Engineer: The target is a bacterial YCII-related domain-containing protein.

Target sequence: MKYMLLMQFPLASWRVGRIETWPQADIARHMDYLARMRADLEQAGELVDTQGLTGPEAALEVQARADGSPAITDGPFAEAKEFMAGYMIVDVENAQRACDIAARWSHGPDPGGTPLNFPVQVRQVMCAFGSEE

Starting nanobody: QVQLVESGGGLVQPGGSLRLSCAASGFTFSDYQMNWYRQVPGQGLEWVTSIDTDGDTEYADSVKGRFTVSRDNPKSTVSLQMNSLKPEDTGVYYCMALSSNGYFGYHWGQGTQVTVSS

Modelled complex:
């Protein structure tokens, strides 16, 4: 079963998530933690995809006008409390395993080595309409 | 699809040289700080060098004067010239792209093995 794990980072604390601003040793510690997790997931055949995303100031919201043309709004969006900083797609036996992976991802170290414990939403990937899956 | 593919690793004698290359695709290469990290067996990742979007470089003390990082934005490549190699330089070398515009915005490759041995 495939689950999408969504890093929903609070907008008020988004600066901690700007890893390029961390001291190099702290970046390396965080990357080592993630490298170990990725290796375990790949060995188990559980990792489908993972990507980071640009910040909310680079986000675009598009809504079709009545004639089908795009109406575009630049971020950051004043009403939003959170934004999606990245995602992971896992293929696992059940929802509990997806939650365990999400907790491990969430527990990655901050610049002081303290677990970040950022919120992760876990959503099952559904088949598209007309799909055999 | 984002890809970083390292190459140029191998076995070399102490005092020798290697040139690593990292080919990037699937993102706007010129917007990323490029980094080299290495993993020594039984230890965590060690930062080796960085080259920012303006071409400014930084080096770990252990490699200063021996390693040179460079980037070619039109070709979407970053290179690491490693001279005067020592046994302690042995490890898996990872290329890592770090976004200045995103949260946890990084990409990294599968690594290339460098072995410095008599």
């Amino acid at each position: 079963m495939k689950y999408m794990l969504l890093m929903q980072f609070p907008l008020a604390s988004w600066r901690v998530g700007r890893i390029e601003t961390w001291p190099q040793a702290d970046i390396a510690r965080h990357m080592d933690y993630l490298a170990r997790m990725r290796a375990d997931l790949e060995q188990a055949g559980e990792l489908v995809d993972t990507q980071g995303l640009t910040g909310p100031e680079a986000a675009l919201e598009v809504q079709a006008r009545a004639d089908g043309s795009p109406a575009i709004t630049d971020g950051p969006f004043a009403e939003a409390k959170e934004f999606m900083a990245g995602y992971m797609i896992v293929d696992v036996e059940n929802a509990q395993r997806a939650c365990d992976i999400a907790a491990r991802w969430s527990h990655g170290p901050d610049p002081g080595g303290t677990p970040l414990n950022f919120p992760v939403q876990v959503r099952q990937v559904m088949c598209a309409f007309g799909s055999e899956e | 699809q984002v890809q970083l593919v390292e190459s140029g690793g191998g076995l070399v004698q102490p005092g020798g040289s290697l040139r690593l290359s990292c080919a990037a695709s699937g993102f706007t290469f010129s917007d990323y700080q490029m980094n080299w990290y290495r993993q020594v067996p039984g230890q965590g990742l060690e930062w080796v060098t960085s080259i920012d979007t303006d071409g400014d470089t930084e080096y770990a003390d252990s490699v200063k004067g021996r390693f040179t990082v460079s980037r070619d934005n039109p070709k979407s490549t970053v290179s690491l010239q490693m001279n005067s190699l020592k046994p302690e330089d042995t490890g898996v070398y990872y290329c890592m792209a770090l976004s200045s515009n995103g949260y946890f915005g990084y990409h990294w490759g599968q690594g290339t093995q460098v072995t410095v041995s008599s």

Analyst: Every structure and binding outcome here is a computed prediction, not a measurement.

Engineer: Numbering each chain sequentially, what does Tyr103His + Phe104Leu do in the binder's CDR3?

Analyst: Tyr103 lies against target Trp14, Arg18 and Phe83, and Phe104 against Met7, Phe9, Ile19 and Trp22. The pair is predicted to diminish binding. No reliable pose emerges, perhaps because both side chains shrink against a largely hydrophobic surface.

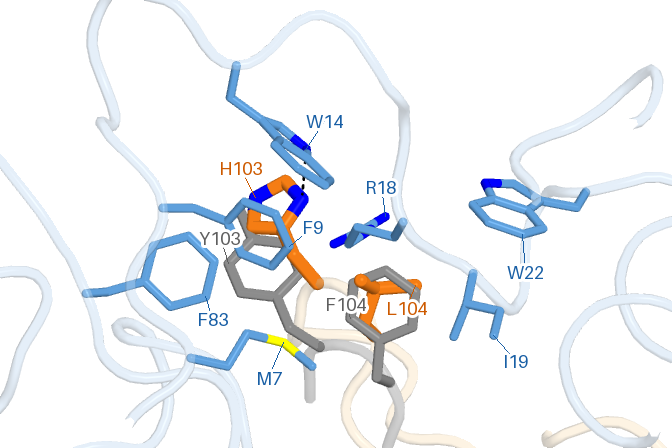
Tyr103His + Phe104Leu near target Phe9, Trp14 and Trp22, with old side chains gray, new ones orange and target residues blue. The close-ups each come from a single predicted structure, whose polar contacts are dashed; some don't hold up in repeat predictions, and the text doesn't count them.

Engineer: What about Leu98Phe + Gly102Gln? Leu98 contacts target Ile19 and Glu20, while Gly102 grazes Arg18 and Leu53 to Gly55.

Analyst: The modelled interaction gets weaker. The binder's placement is uncertain, so crowding by either larger residue is only a guess.

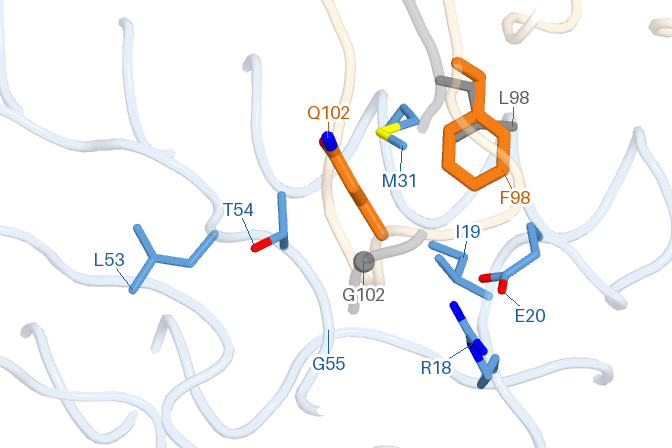
Leu98Phe + Gly102Gln beside target Ile19, Glu20 and Thr54.

Engineer: And Ser50Lys + Gly102Lys? Ser50, in CDR2, only brushes target Gln24.

Analyst: This variant is predicted to bind more weakly, again without a dependable pose. A long, positive side chain at 102 may sit poorly near target Arg18.

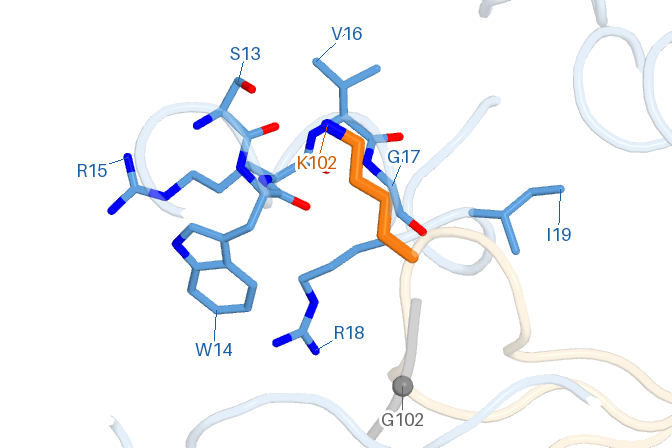
Gly102Lys laid onto the reference pose, near target Trp14, Gly17 and Arg18.

Engineer: Ser99 lightly touches target Glu20. How does Ser99Leu + Tyr103Arg fare?

Analyst: It is expected to reduce affinity. Leu99 reaches target Thr54, but Arg103 meets only Phe9 and Gly17, and binder Asn101 loses its backbone hydrogen bond to Gly55. A charge probably suits this nonpolar patch badly.

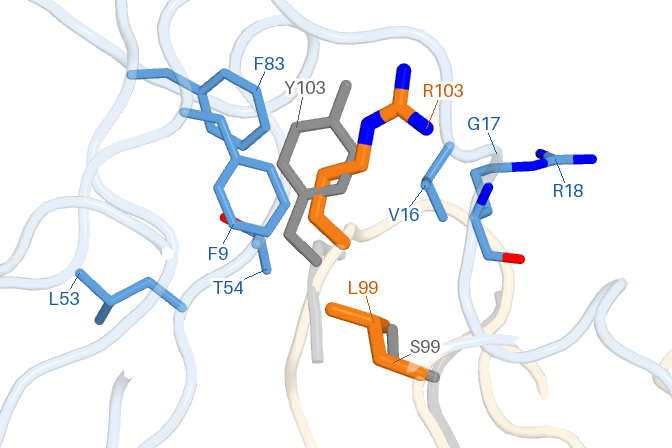
Ser99Leu + Tyr103Arg with target Phe9, Gly17 and Thr54.

Engineer: In CDR1, Gln33 and Asn35 both skim target Gln24. What happens with Gln33Arg + Asn35Ser?

Analyst: That is predicted to boost binding, and it becomes the reference. Arg33 hydrogen-bonds to the backbone of target Glu20, while Ser35 makes no lasting contact. Arginine's reach plausibly helps, though the mutations are not tested separately.

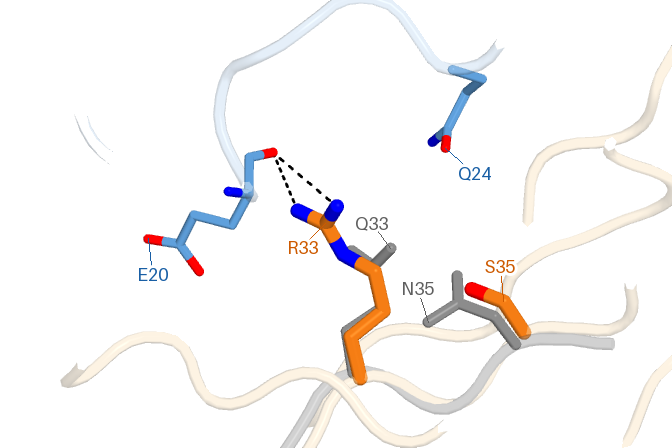
Gln33Arg + Asn35Ser facing target Glu20 and Gln24.

Engineer: In this reference, Gly102 still grazes target Leu53 to Gly55, and Tyr103 contacts Leu11, Trp14, Gly17, Arg18, Gly55 and Phe83. What of Gly102Ile + Tyr103Ser?

Analyst: The modelled interaction weakens. Ile102 makes only glancing contact and Ser103 keeps just target Phe83, so nothing appears to replace the ring's packing.

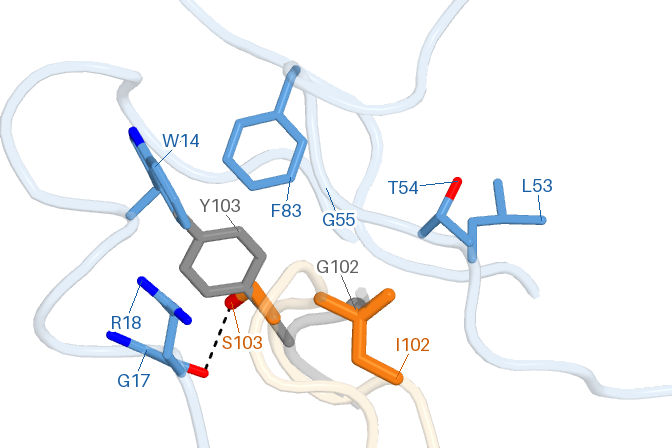
Gly102Ile + Tyr103Ser among target Trp14, Thr54 and Phe83.

Engineer: And Leu98Arg + Tyr103Glu, replacing the leucine beside target Ile19 and that same tyrosine?

Analyst: Predicted affinity falls sharply, and no pose is trustworthy. Burying charges where hydrophobic side chains sat is probably costly.

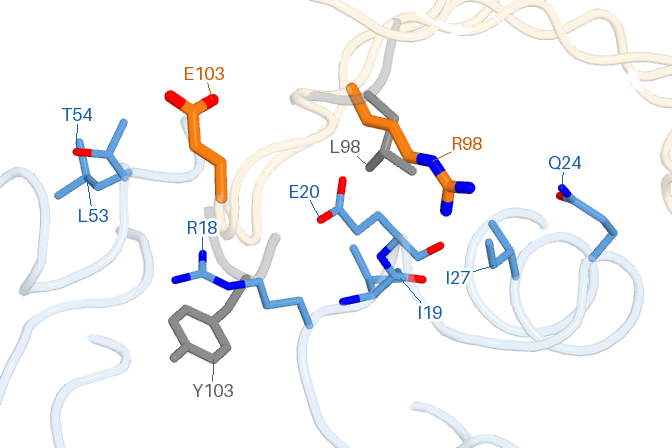
Leu98Arg + Tyr103Glu laid onto the reference pose, near target Arg18, Ile19 and Ile27.

Engineer: Glu58 in CDR2 hydrogen-bonds to target Gln24, and Gly105 brushes Gly52. What does Glu58Ile + Gly105Asn give?

Analyst: It is predicted to bind more weakly. Ile58 touches target Gln24 but cannot hydrogen-bond through its side chain, which may be the cost. Asn105 merely skims Gly52 to Thr54, while binder Phe104 trades Trp14 for Phe9 and Gly17.

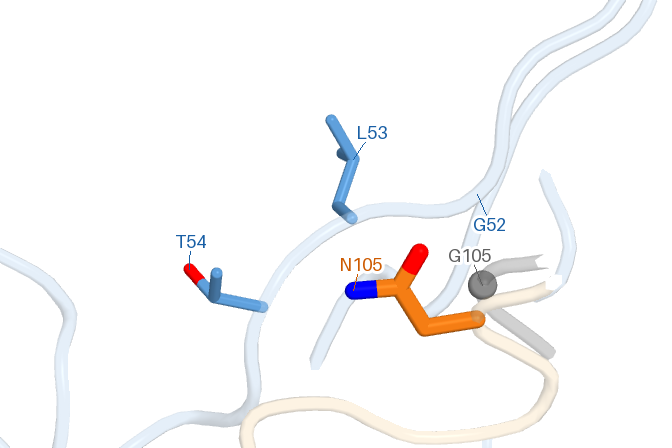
Gly105Asn alongside target Gly52, Leu53 and Thr54.

Engineer: What if the residues facing target Gln24 and Trp14 change together, in Glu58Tyr + Tyr103Asn?

Analyst: The modelled interaction gets much weaker. With no credible pose, I can only suspect that a polar contact and hydrophobic packing suffer together.

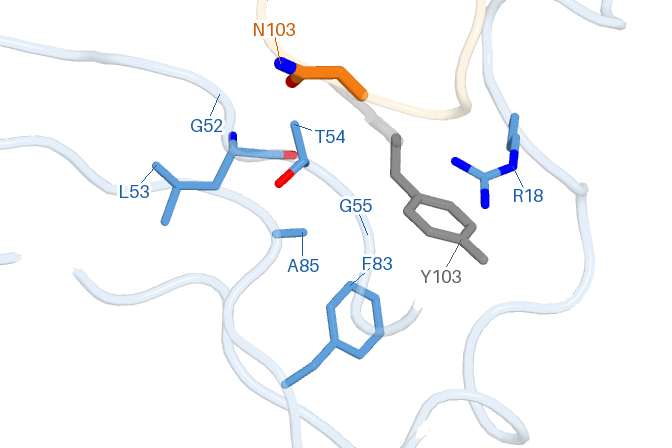
Tyr103Asn laid onto the reference pose, near target Arg18, Gly55 and Phe83.

Engineer: How about Arg33Ala + Tyr103Leu? Arg33 holds the backbone of target Glu20.

Analyst: This is expected to reduce affinity. Ala33 makes no stable contact, and Leu103 meets target Phe9, Gly17, Phe83 and Ala85 but not Trp14. Either loss could matter, although binder Tyr37 gains a hydrogen bond to Gln24.

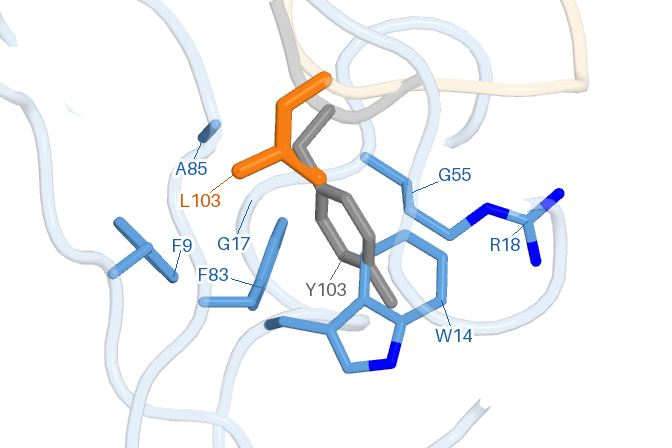
Tyr103Leu amid target Phe9, Trp14, Phe83 and Ala85.

Engineer: And Ser100Val + Tyr103Leu, where Ser100 rests against target Glu20?

Analyst: The pair is predicted to diminish binding. Val100 hardly reaches target Glu20, and Leu103 contacts Phe9, Trp14 and Gly17 to Ile19. Leucine finds hydrophobic partners, so the contacts don't fully explain the result.

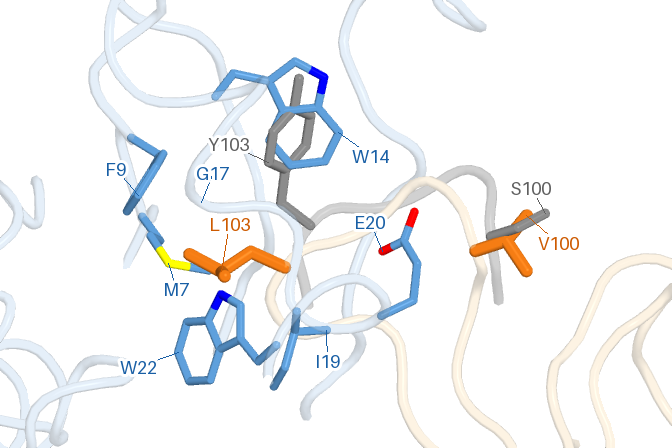
Ser100Val + Tyr103Leu near target Trp14, Ile19 and Glu20.

Engineer: Arg33Ser + Tyr103Asp also changes the partners of target Glu20 and Trp14. What follows?

Analyst: Weaker binding is predicted. Ser33 has no steady partner. Asp103 touches target Thr54 and hydrogen-bonds to the Gly55 backbone, while binder Asn101 loses its own bond there. Exchanging one bond for another probably cannot repay the lost packing.

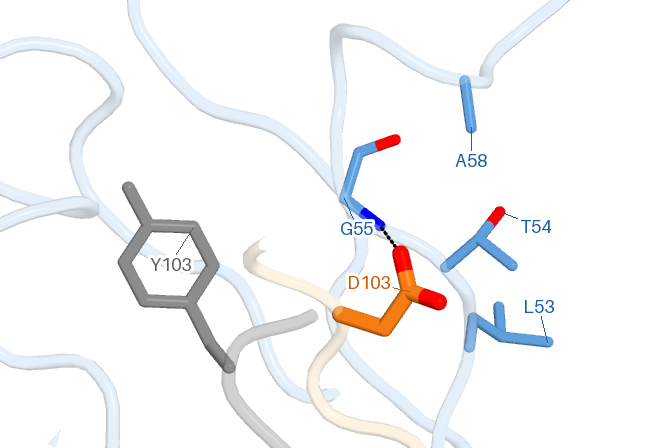
Tyr103Asp near target Thr54 and Gly55, with the old binder laid onto the new pose.

Engineer: Tyr106 lies against target Met31 and Leu34, and Leu98 against Ile19 and Glu20. What about Leu98Arg + Tyr106Trp?

Analyst: It is expected to reduce affinity greatly, and the pose is unresolved. Both variants with Arg98 do this, suggesting that the charge is unwelcome there, though neither isolates it.

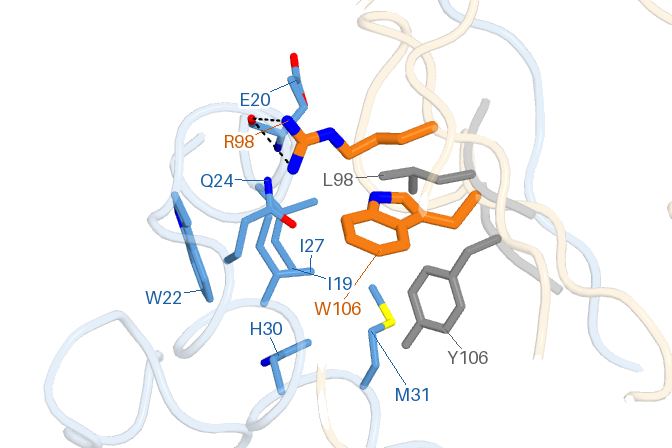
Leu98Arg + Tyr106Trp near target Ile19, Ile27 and Met31.

Engineer: Binder Thr53 has no consistent target contact, and Ser99 just grazes target Glu20. What does Thr53Lys + Ser99Asp do?

Analyst: The modelled interaction gets stronger, making this the reference. Neither new residue adds a contact, so the cause is unclear. The effect may be indirect: binder Tyr37 gains a hydrogen bond to target Gln24, Leu45 reaches Ala35, and Tyr103 forms a backbone bond with Ile19.

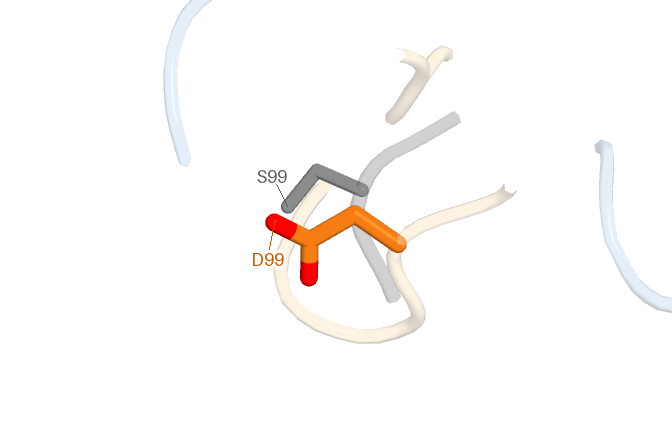
Ser99Asp, with no target residue near enough to be drawn.

Engineer: And Gly102Asn + Tyr103Ile? Gly102 still skims target Leu53 to Gly55, and Tyr103 contacts Leu11, Trp14, Arg18, Gly55 and Phe83.

Analyst: This variant is predicted to bind more tightly and is carried forward. The pose shifts. Asn102 lies against target Trp14 and Ala85 and hydrogen-bonds to the backbones of Leu53 and Ala85. Ile103 meets Ile19, Trp22 and Ile27, and forms a backbone bond with Gly17. Binder Asp99 replaces Asn101 in bonding to Gly55. The pair may work together, with asparagine occupying part of tyrosine's old site and isoleucine finding another hydrophobic patch.

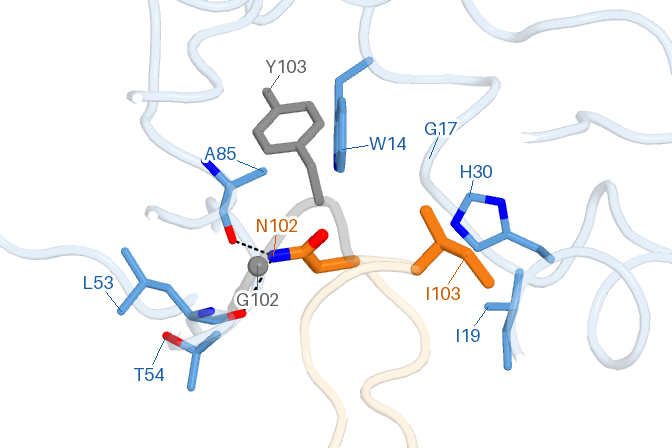
Gly102Asn + Tyr103Ile near target Trp14, Ile19, Leu53 and Ala85, with the old binder laid onto the new pose.

Engineer: Which design is best overall?

Analyst: That last one, carrying Gln33Arg + Asn35Ser + Thr53Lys + Ser99Asp + Gly102Asn + Tyr103Ile. It is predicted to bind much more tightly than the start, with moderate confidence in its interface.

Final nanobody: QVQLVESGGGLVQPGGSLRLSCAASGFTFSDYRMSWYRQVPGQGLEWVTSIDKDGDTEYADSVKGRFTVSRDNPKSTVSLQMNSLKPEDTGVYYCMALDSNNIFGYHWGQGTQVTVSS

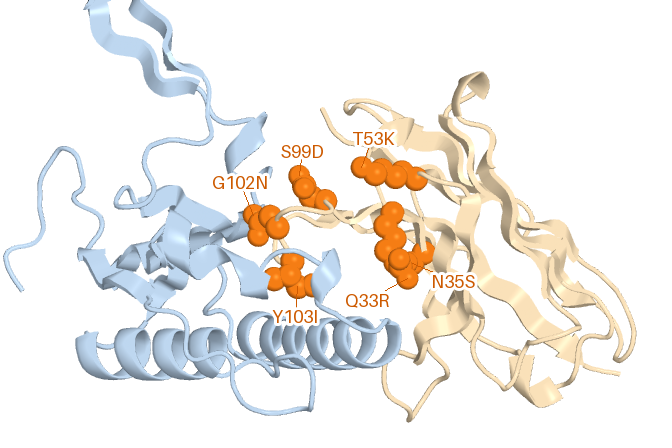
The final complex, with the target pale blue, the binder pale orange and side chains that differ from the start as orange spheres.

Engineer: So what does this target want from a binder?

Analyst: The predictions favor hydrophobic CDR3 side chains: Leu98 and Ile103 against target Ile19 and Ile27, Phe104 against Met7, Trp14, His30 and Phe118, and Tyr106 against Met31 and Leu34. Binder Tyr37, Met96 and Trp108 also cover Met31.

They also favor short polar residues that bond to the target's backbone, namely Asp99 and Asn102, and hydrogen-bonding partners for target Gln24, finally Arg33, Tyr37 and Ser50, with Glu58 alongside.

They disfavor charges at binder positions 98 and 103, glutamine, lysine or isoleucine at 102, and giving up Arg33 or Glu58. Tyr103 is replaced with a predicted gain only by isoleucine accompanied by Asn102. Since every variant pairs mutations, these preferences remain inferences about individual positions.